Substitutions in a minibinder against bacterial peptide deformylase

Target, bacterial peptide deformylase: MALLHVIKYGHPTLRMVAAPYEREEVEEEFINDMLETMYTEDGVGLAAPQVNVSKRLIVCSDRENEYVIFNPKIIATSENTQSDMEGCLSLPGLHANVGRYDKVIVVGKDAEWRDIEVKASGLMAVVFQHEIDHLNGTLYIDRADLATLAWTDAAVVDPALREQPTTIEMVQQIYRQKYHPNSHALVFEKNFT

Starting binder: MRRSRRSRERREKYRRIFLEKLKDYLTDEEYEAFIEQFRRSFSALIFALFDYRKDGKRFYLYF

Predicted structure:
Amino acid sequence: MALLHVIKYGHPTLRMVAAPYEREEVEEEFINDMLETMYTEDGVGLAAPQVNVSKRLIVCSDRENEYVIFNPKIIATSENTQSDMEGCLSLPGLHANVGRYDKVIVVGKDAEWRDIEVKASGLMAVVFQHEIDHLNGTLYIDRADLATLAWTDAAVVDPALREQPTTIEMVQQIYRQKYHPNSHALVFEKNFT
Amino acid sequence: MRRSRRSRERREKYRRIFLEKLKDYLTDEEYEAFIEQFRRSFSALIFALFDYRKDGKRFYLYF
């Protein structure tokens, strides 16, 4: 097992629509690497695009349950929503409040390529929606209440920013300098064709 | 190793690591109160800590 590199906001792969998996593409070592990366980074979810693989795989865990889902799809949602603070391993130090359905039903293939159906509520419902968005090139900041966008856990970026409100423009500027100092091919905005 | 046993062992390992990390953010009294309140459900513990962060303590999870 090896830790995978988590790409950061600005990397073009985060804005792509991920391709479906076929059974023949499933690699046990990659599943385990995804899970170890998620856990080691203190994550409750990770999508394959975040490790520069534009394919439809998510892994999720609240430490009580652990999910590996290929080609995940939400087939049902509640009417009610919840608004909770979200962060992303691809947007270090940054959080905002995001409205999500409070219950979802997710279907897909598990690690053994069996059909699965997961009924989720609370934290796991939020996590599933967040990770599935990554497969469609959507980041939580695209849905967030931007008035709540802040450097809540800024130590990994710049300790002077801790708890300071911010804007998407400032975030892009900081991440360009910190994570992409030599790149000319960044994609921050979702591109619709 | 069978997937279900590996998954259980992985979850148990990272639950333990999570709880040790949590001690960096809570007083001993707060830690004991959270552990006792949520002894039956680790998922409920994580979700409650998300709300607890909003009330002035900082323990951040990433999605």
């Amino acid at each position: 097992m090896a830790l995978l590199h988590v790409i950061k906001y600005g990397h073009p792969t985060l804005r792509m629509v991920a391709a479906p998996y076929e059974r023949e593409e499933v690699e046990e070592e990659f599943i385990n690497d995804m899970l170890e990366t998620m856990y080691t980074e203190d994550g409750v979810g990770l999508a394959a695009p975040q490790v520069n693989v534009s394919k439809r795989l998510i892994v999720c865990s609240d430490r009580e349950n652990e999910y590996v889902i290929f080609n995940p799809k939400i087939i049902a949602t509640s009417e009610n929503t919840q608004s909770d603070m979200e962060g992303c391993l691809s947007l270090p130090g940054l959080h905002a409040n995001v409205g999500r359905y409070d219950k979802v039903i997710v279907v897909g293939k598990d690690a053994e390529w069996r059909d699965i159906e997961v009924k989720a509520s609370g934290l796991m419902a939020v996590v599933f929606q967040h990770e599935i968005d990554h497969l469609n090139g959507t980041l939580y900041i695209d849905r967030a209440d931007l008035a709540t966008l802040a450097w809540t856990d800024a130590a990994v970026v710049d300790p002077a920013l801790r708890e300071q409100p911010t804007t998407i423009e400032m975030v892009q500027q900081i991440y360009r300098q910190k994570y992409h100092p030599n790149s000319h091919a960044l994609v921050f905005e979702k591109n619709f064709t | 190793m069978r997937r279900s046993r590996r998954s259980r062992e992985r979850r148990e390992k990272y639950r333990r690591i999570f709880l040790e990390k949590l001690k960096d953010y809570l007083t001993d009294e707060e830690y004991e109160a959270f552990i006792e309140q949520f002894r039956r459900s680790f998922s409920a513990l994580i979700f409650a800590l998300f709300d607890y962060r909003k009330d002035g303590k900082r323990f951040y999870l990433y999605f």

All structures and binding changes here are computed, and none has been measured at the bench.

1. The first round makes R15E and Y60E in the binder. R15 hydrogen-bonds to the backbone of target R63, while Y60 lies against target M85, H95, T152 and D153. Basically, the pair pushes predicted binding sharply downward. The variant cannot be placed reliably, so I can only suspect that the new carboxylates sit badly near the target's E64 and D153.

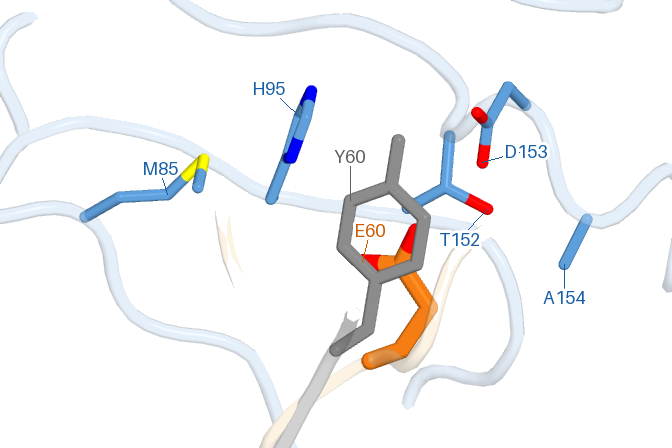
Y60E near target M85, H95, T152 and D153, with the old side chain gray, the new one orange and target residues blue. Throughout, dashed lines are the polar contacts of just the one model drawn; a bond that most other predictions lack is treated as absent in the text.

2. Next come S43I and Y62N. S43 hydrogen-bonds to target D62 and E64, and Y62 rests on target G87, C88, L89 and H95. This variant, set against the parent sequence, is a weaker predicted binder. I43 still touches D62 but makes neither hydrogen bond, and N62 trades the tyrosine's bonds to target G93 and D153 for one to H95. Either loss could be responsible.

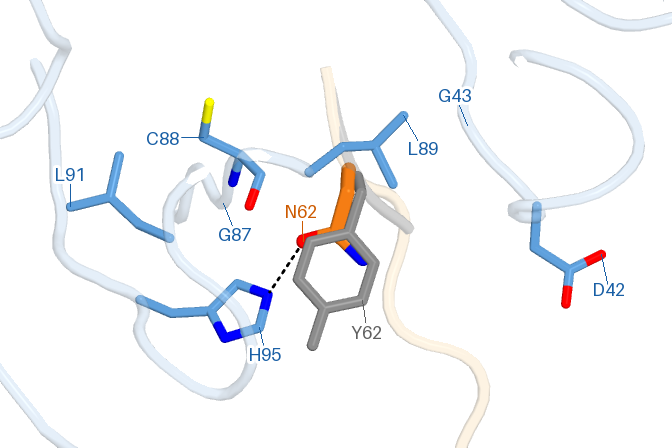
Y62N among target G87, C88, L89 and H95.

3. R15D and Y60Q replace the arginine that holds target R63 and the ring beside target T152. With these substitutions, expected affinity worsens. No dependable pose emerges. Both attempts at this pair put an acid at binder position 15, which may be the trouble, but position 60 changes each time too.

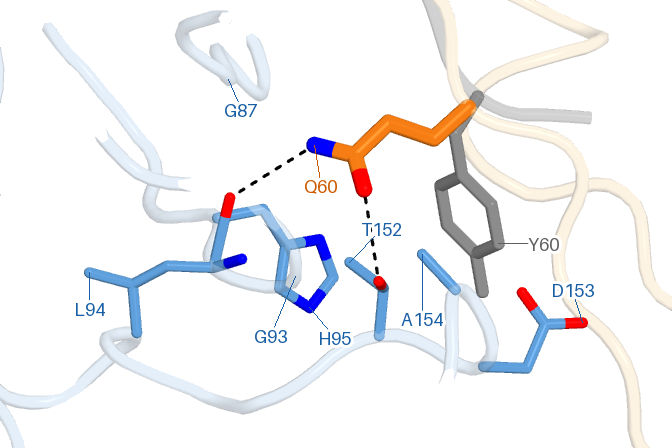
Y60Q beside target H95, T152 and D153.

4. S41P alters a loop residue that grazes target E64, and F63Y alters the terminal ring lodged among target V44, L123, V126, V127 and H130. Basically, they push modelled binding downward. Y63 keeps its backbone bonds to target G87 and L89 but leaves L123, and binder S43 loses its backbone bond to E64. A hydroxyl may suit this largely nonpolar pocket poorly, or proline may strain the entry to the binder's third helix.

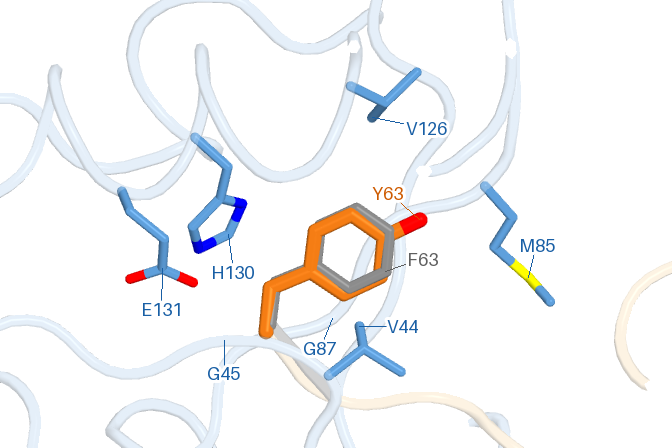
F63Y with target V44, V126, H130 and E131.

5. This round combines Y14K and Y62M. In the first helix, Y14 leans on target Y39 and hydrogen-bonds to target E36, while Y62 covers the target loop around C88. Against the parent sequence, the variant is predicted to be a far weaker binder. Its placement is too uncertain to read contacts from. Perhaps lysine cannot replace a flat ring against Y39, though the methionine may contribute.

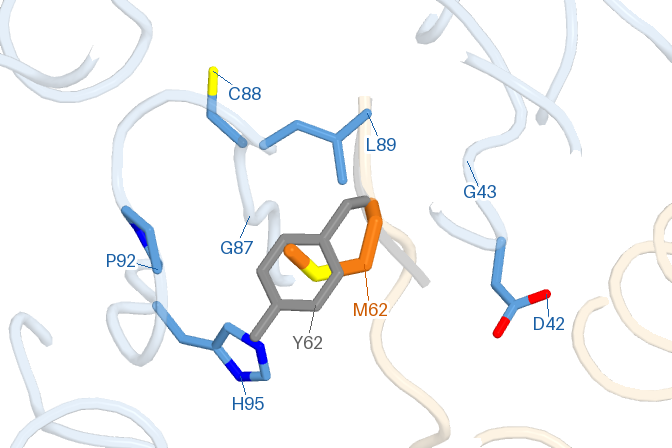
Y62M near target G87, C88, L89 and H95.

6. R11Y changes a residue lying along target R63 to E66, and F47M changes a ring touching target L123. Predicted affinity for the target worsens. The complex is not modelled with confidence, so the contacts cannot say which substitution costs more.

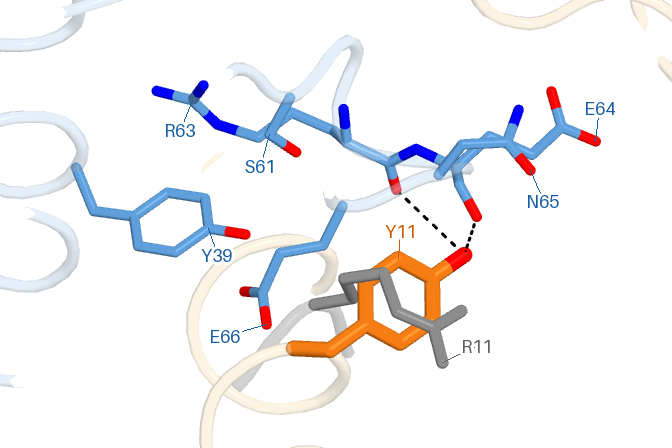
R11Y alongside target R63, E64, N65 and E66.

7. R3W and S7F put aromatics near the binder's N terminus, where R3 forms a salt bridge with target E28 and S7 hydrogen-bonds to target E66. Basically, computed binding goes nowhere. W3 settles against target E28, I31, A111 and E112, and F7 against N65 and E66. The added packing may offset the lost polar bonds, or those bonds may be worth little. The parent sequence stays.

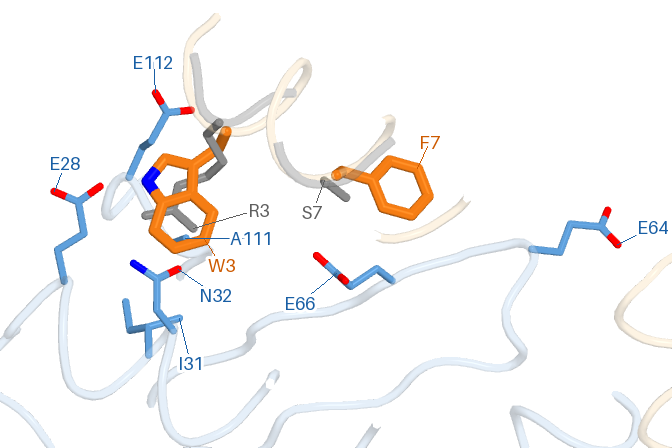
R3W and S7F with target E28, I31, E66, A111 and E112.

8. R3H again replaces the partner of target E28, and Y62I replaces the ring whose residue bonds to target G93 and D153. The variant, set against the parent sequence, is a roughly equivalent predicted binder and is not kept. H3 hydrogen-bonds to target E112. I62 retains the backbone bond to target V44 and the packing against C88 and L89, suggesting that a nonpolar side chain can do much of the tyrosine's job.

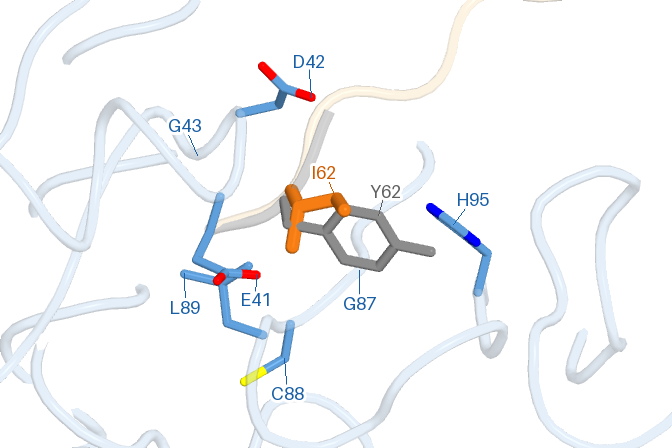
Y62I beside target G87, C88, L89 and H95.

9. S41P returns with F42Y. S41 only brushes target E64, whereas F42 rests on target R63 and bonds to E64 through its own backbone. Expected affinity worsens. P41 makes no lasting contact, Y42 merely skims target D62, and binder R15 loses its bond to R63. Both proline-41 variants fare poorly, which hints at a backbone problem, although neither isolates it.

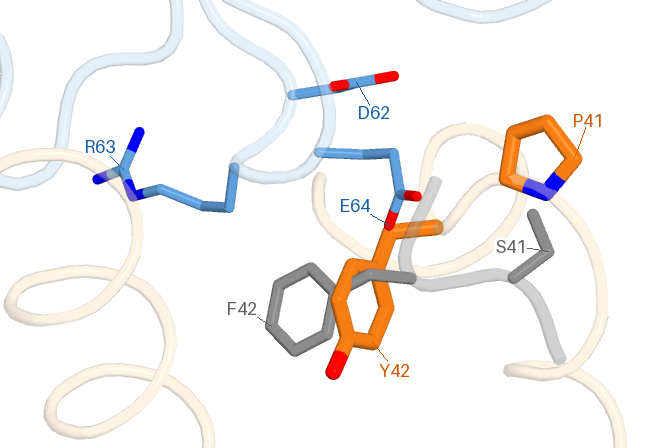
F42Y and S41P near target D62, R63 and E64.

10. S7A removes the hydroxyl that bonds to target E66, and L61F enlarges a residue in glancing contact with target D42, V44, G87 and H95. Basically, predicted binding stays put, and so does the parent sequence. F61 now presses on V44, while A7 hardly reaches E66. As in round 7, the serine's hydrogen bond looks dispensable.

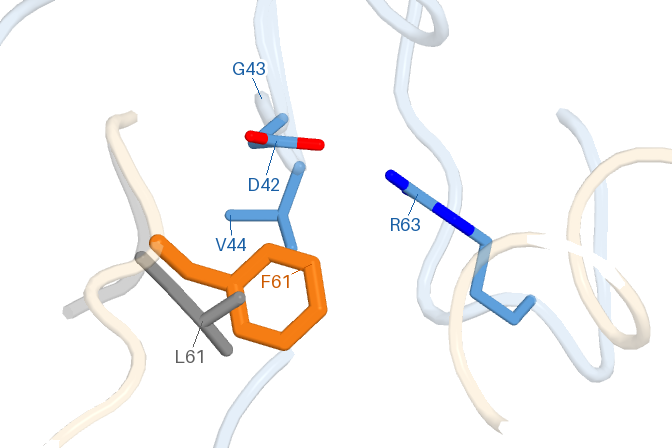
L61F with target D42, G43, V44 and R63.

11. Y14R replaces the ring on target E36 and Y39, and S43G replaces the serine bonded to target D62 and E64. Compared with the parent sequence, this is a much weaker binder in the prediction. There is no trustworthy pose to inspect. A long cation may again be a poor stand-in for Y14, and glycine could loosen the third helix.

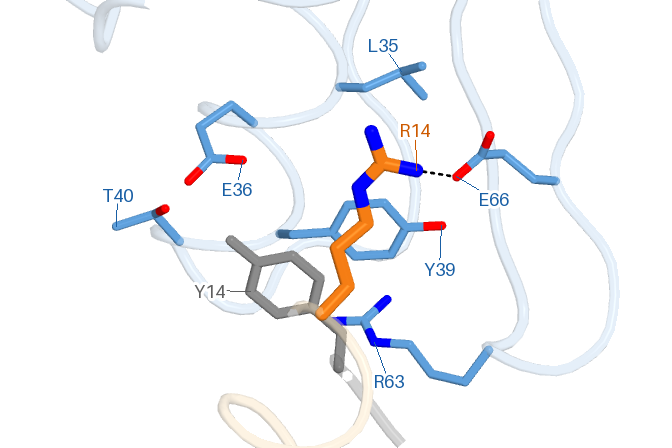
Y14R near target E36, Y39 and T40.

12. Y14F keeps the ring but removes the hydroxyl available to target E36, and S41A trims a residue at the fringe of target E64. Computed affinity worsens. The binder's position is again uncertain. Since S41 contributes so little contact, I suspect the Y14 hydroxyl matters, though every change at position 41 has also accompanied a decline.

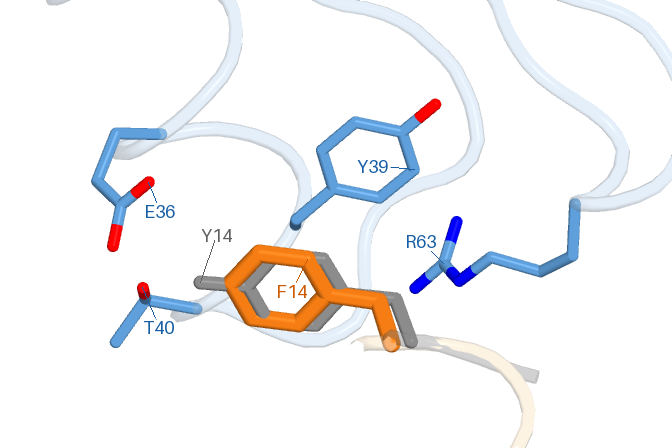
Y14F beside target E36, Y39, T40 and R63.

13. R2Y, in the N-terminal loop, and D51Q, in the third helix, change two residues with no consistent target contact. Basically, they push predicted binding strongly upward, and the variant becomes the parent sequence. Y2 nestles against target L35, E66, V68 and A111 and pairs backbone to backbone with E66. Q51 hydrogen-bonds to target D84. The ring probably covers an unused nonpolar patch, while the amide can donate a bond to an acid that aspartate would repel. Their shares of the gain cannot be separated.

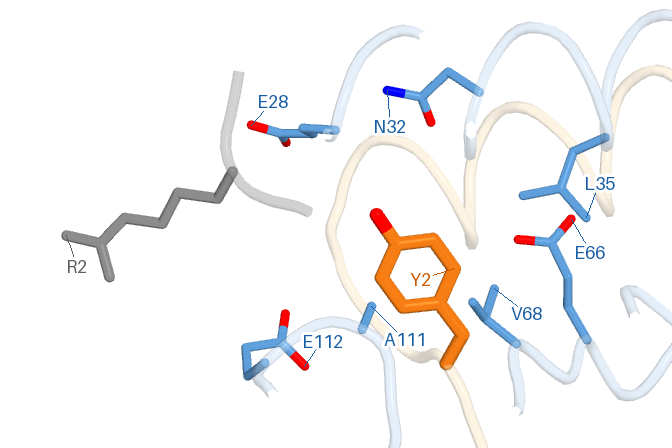
R2Y among target L35, E66, V68 and A111, with the old binder laid onto the new pose.

14. M1T changes the residue touching target N65, and R15P changes the one bonded to the backbone of target R63. The variant, set against the new parent sequence, is a far weaker predicted binder. T1 adds contact with target Y67, but P15 touches R63 without the hydrogen bond, and binder R11 loses its bond to the target's E64 backbone. Proline plausibly distorts the first helix, besides removing an arginine whose other replacements also came with losses.

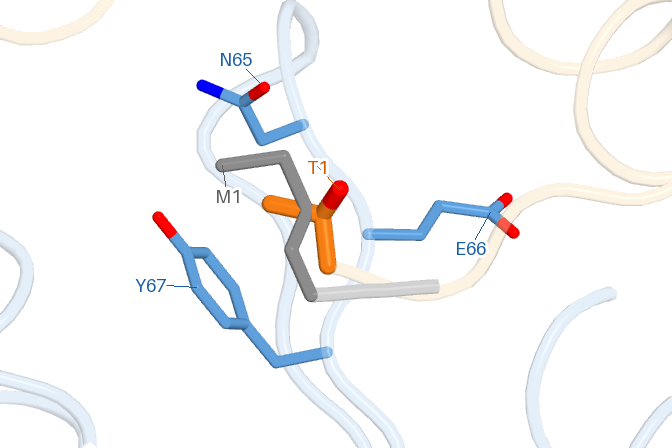
M1T next to target N65, E66 and Y67.

15. Now come R11I and L61M. R11 runs along target R63 to E66 and bonds to the E64 backbone, and L61 currently touches target L123. Modelled affinity improves, and both substitutions are carried forward. I11 covers the same stretch without the hydrogen bond, M61 meets target D42, and binder F42, S43 and I46 gain packing against target E64, D62 and R63, respectively. A compact side chain at 11 may let the helices seat more closely, though M61 could also be helping.

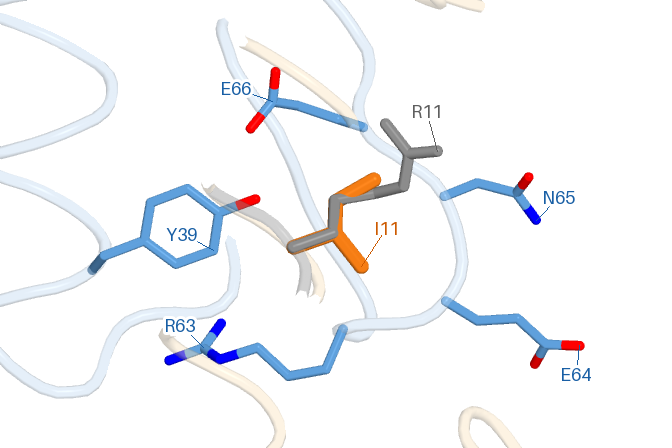
R11I along target R63, E64, N65 and E66.

16. R58T and Y60G shrink two residues of the C-terminal loop. In this parent sequence R58 lies on target M85 and T152, and Y60 touches target D153 and bonds to the T152 backbone. Basically, the pair pushes expected binding upward, and both are kept. T58 contacts target H95 and hydrogen-bonds to the T152 backbone through both its main chain and its side chain, while G60 makes little contact. Binder F50 gains target V44 and L123. Glycine may free the loop so that threonine can take over at T152. Ring loss alone is therefore a doubtful explanation for rounds 1 and 3.

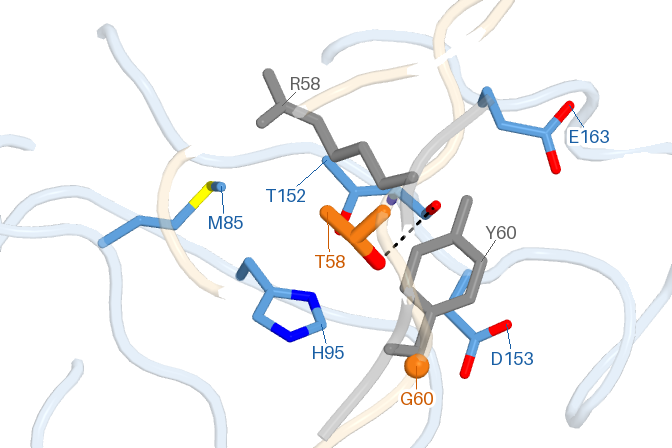
R58T and Y60G with target M85, H95, T152 and D153.

The best design carries R2Y, R11I, D51Q, R58T, Y60G and L61M. Its interface is modelled with confidence, and it is predicted to bind far better than the starting binder.

Final binder: MYRSRRSRERIEKYRRIFLEKLKDYLTDEEYEAFIEQFRRSFSALIFALFQYRKDGKTFGMYF

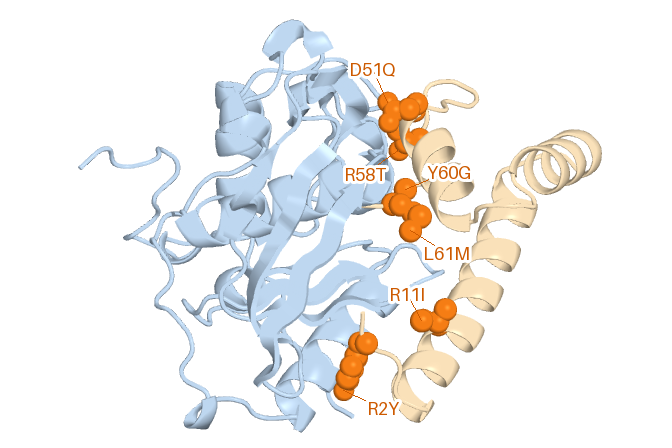
The whole final complex, with the target pale blue, the binder pale orange and the side chains that differ from the start as orange spheres.

Along the binder's N-terminal segment and first helix, the predictions favor an aromatic at position 2 against target L35, V68 and A111, and a compact nonpolar residue at 11 along target R63 to E66. They also favor keeping tyrosine at 14, for target E36 and Y39, and arginine at 15, for the R63 backbone. Binder R10 and K21 form salt bridges with target E66 and D42, but neither is tested.

In the third helix, the favored designs keep F42 and S43 against target D62 to E64, gather I46, F47 and F50 around target L123, and offer a neutral amide at 51 to target D84 and M85. In the tail, they pair threonine at 58, bonded to target T152, with glycine at 60. Position 62 appears to need nonpolar bulk against target C88 and L89, from tyrosine or isoleucine, and F63 occupies the pocket at target V44, V126 and V127. Binder positions 3, 7 and 61 look permissive.

The predictions argue against acids or proline at binder position 15, any of the tested replacements for Y14 or S43, proline at 41, and added hydroxyls on F42 or F63. Because every substitution arrives with a partner, each of these preferences remains an inference from paired changes.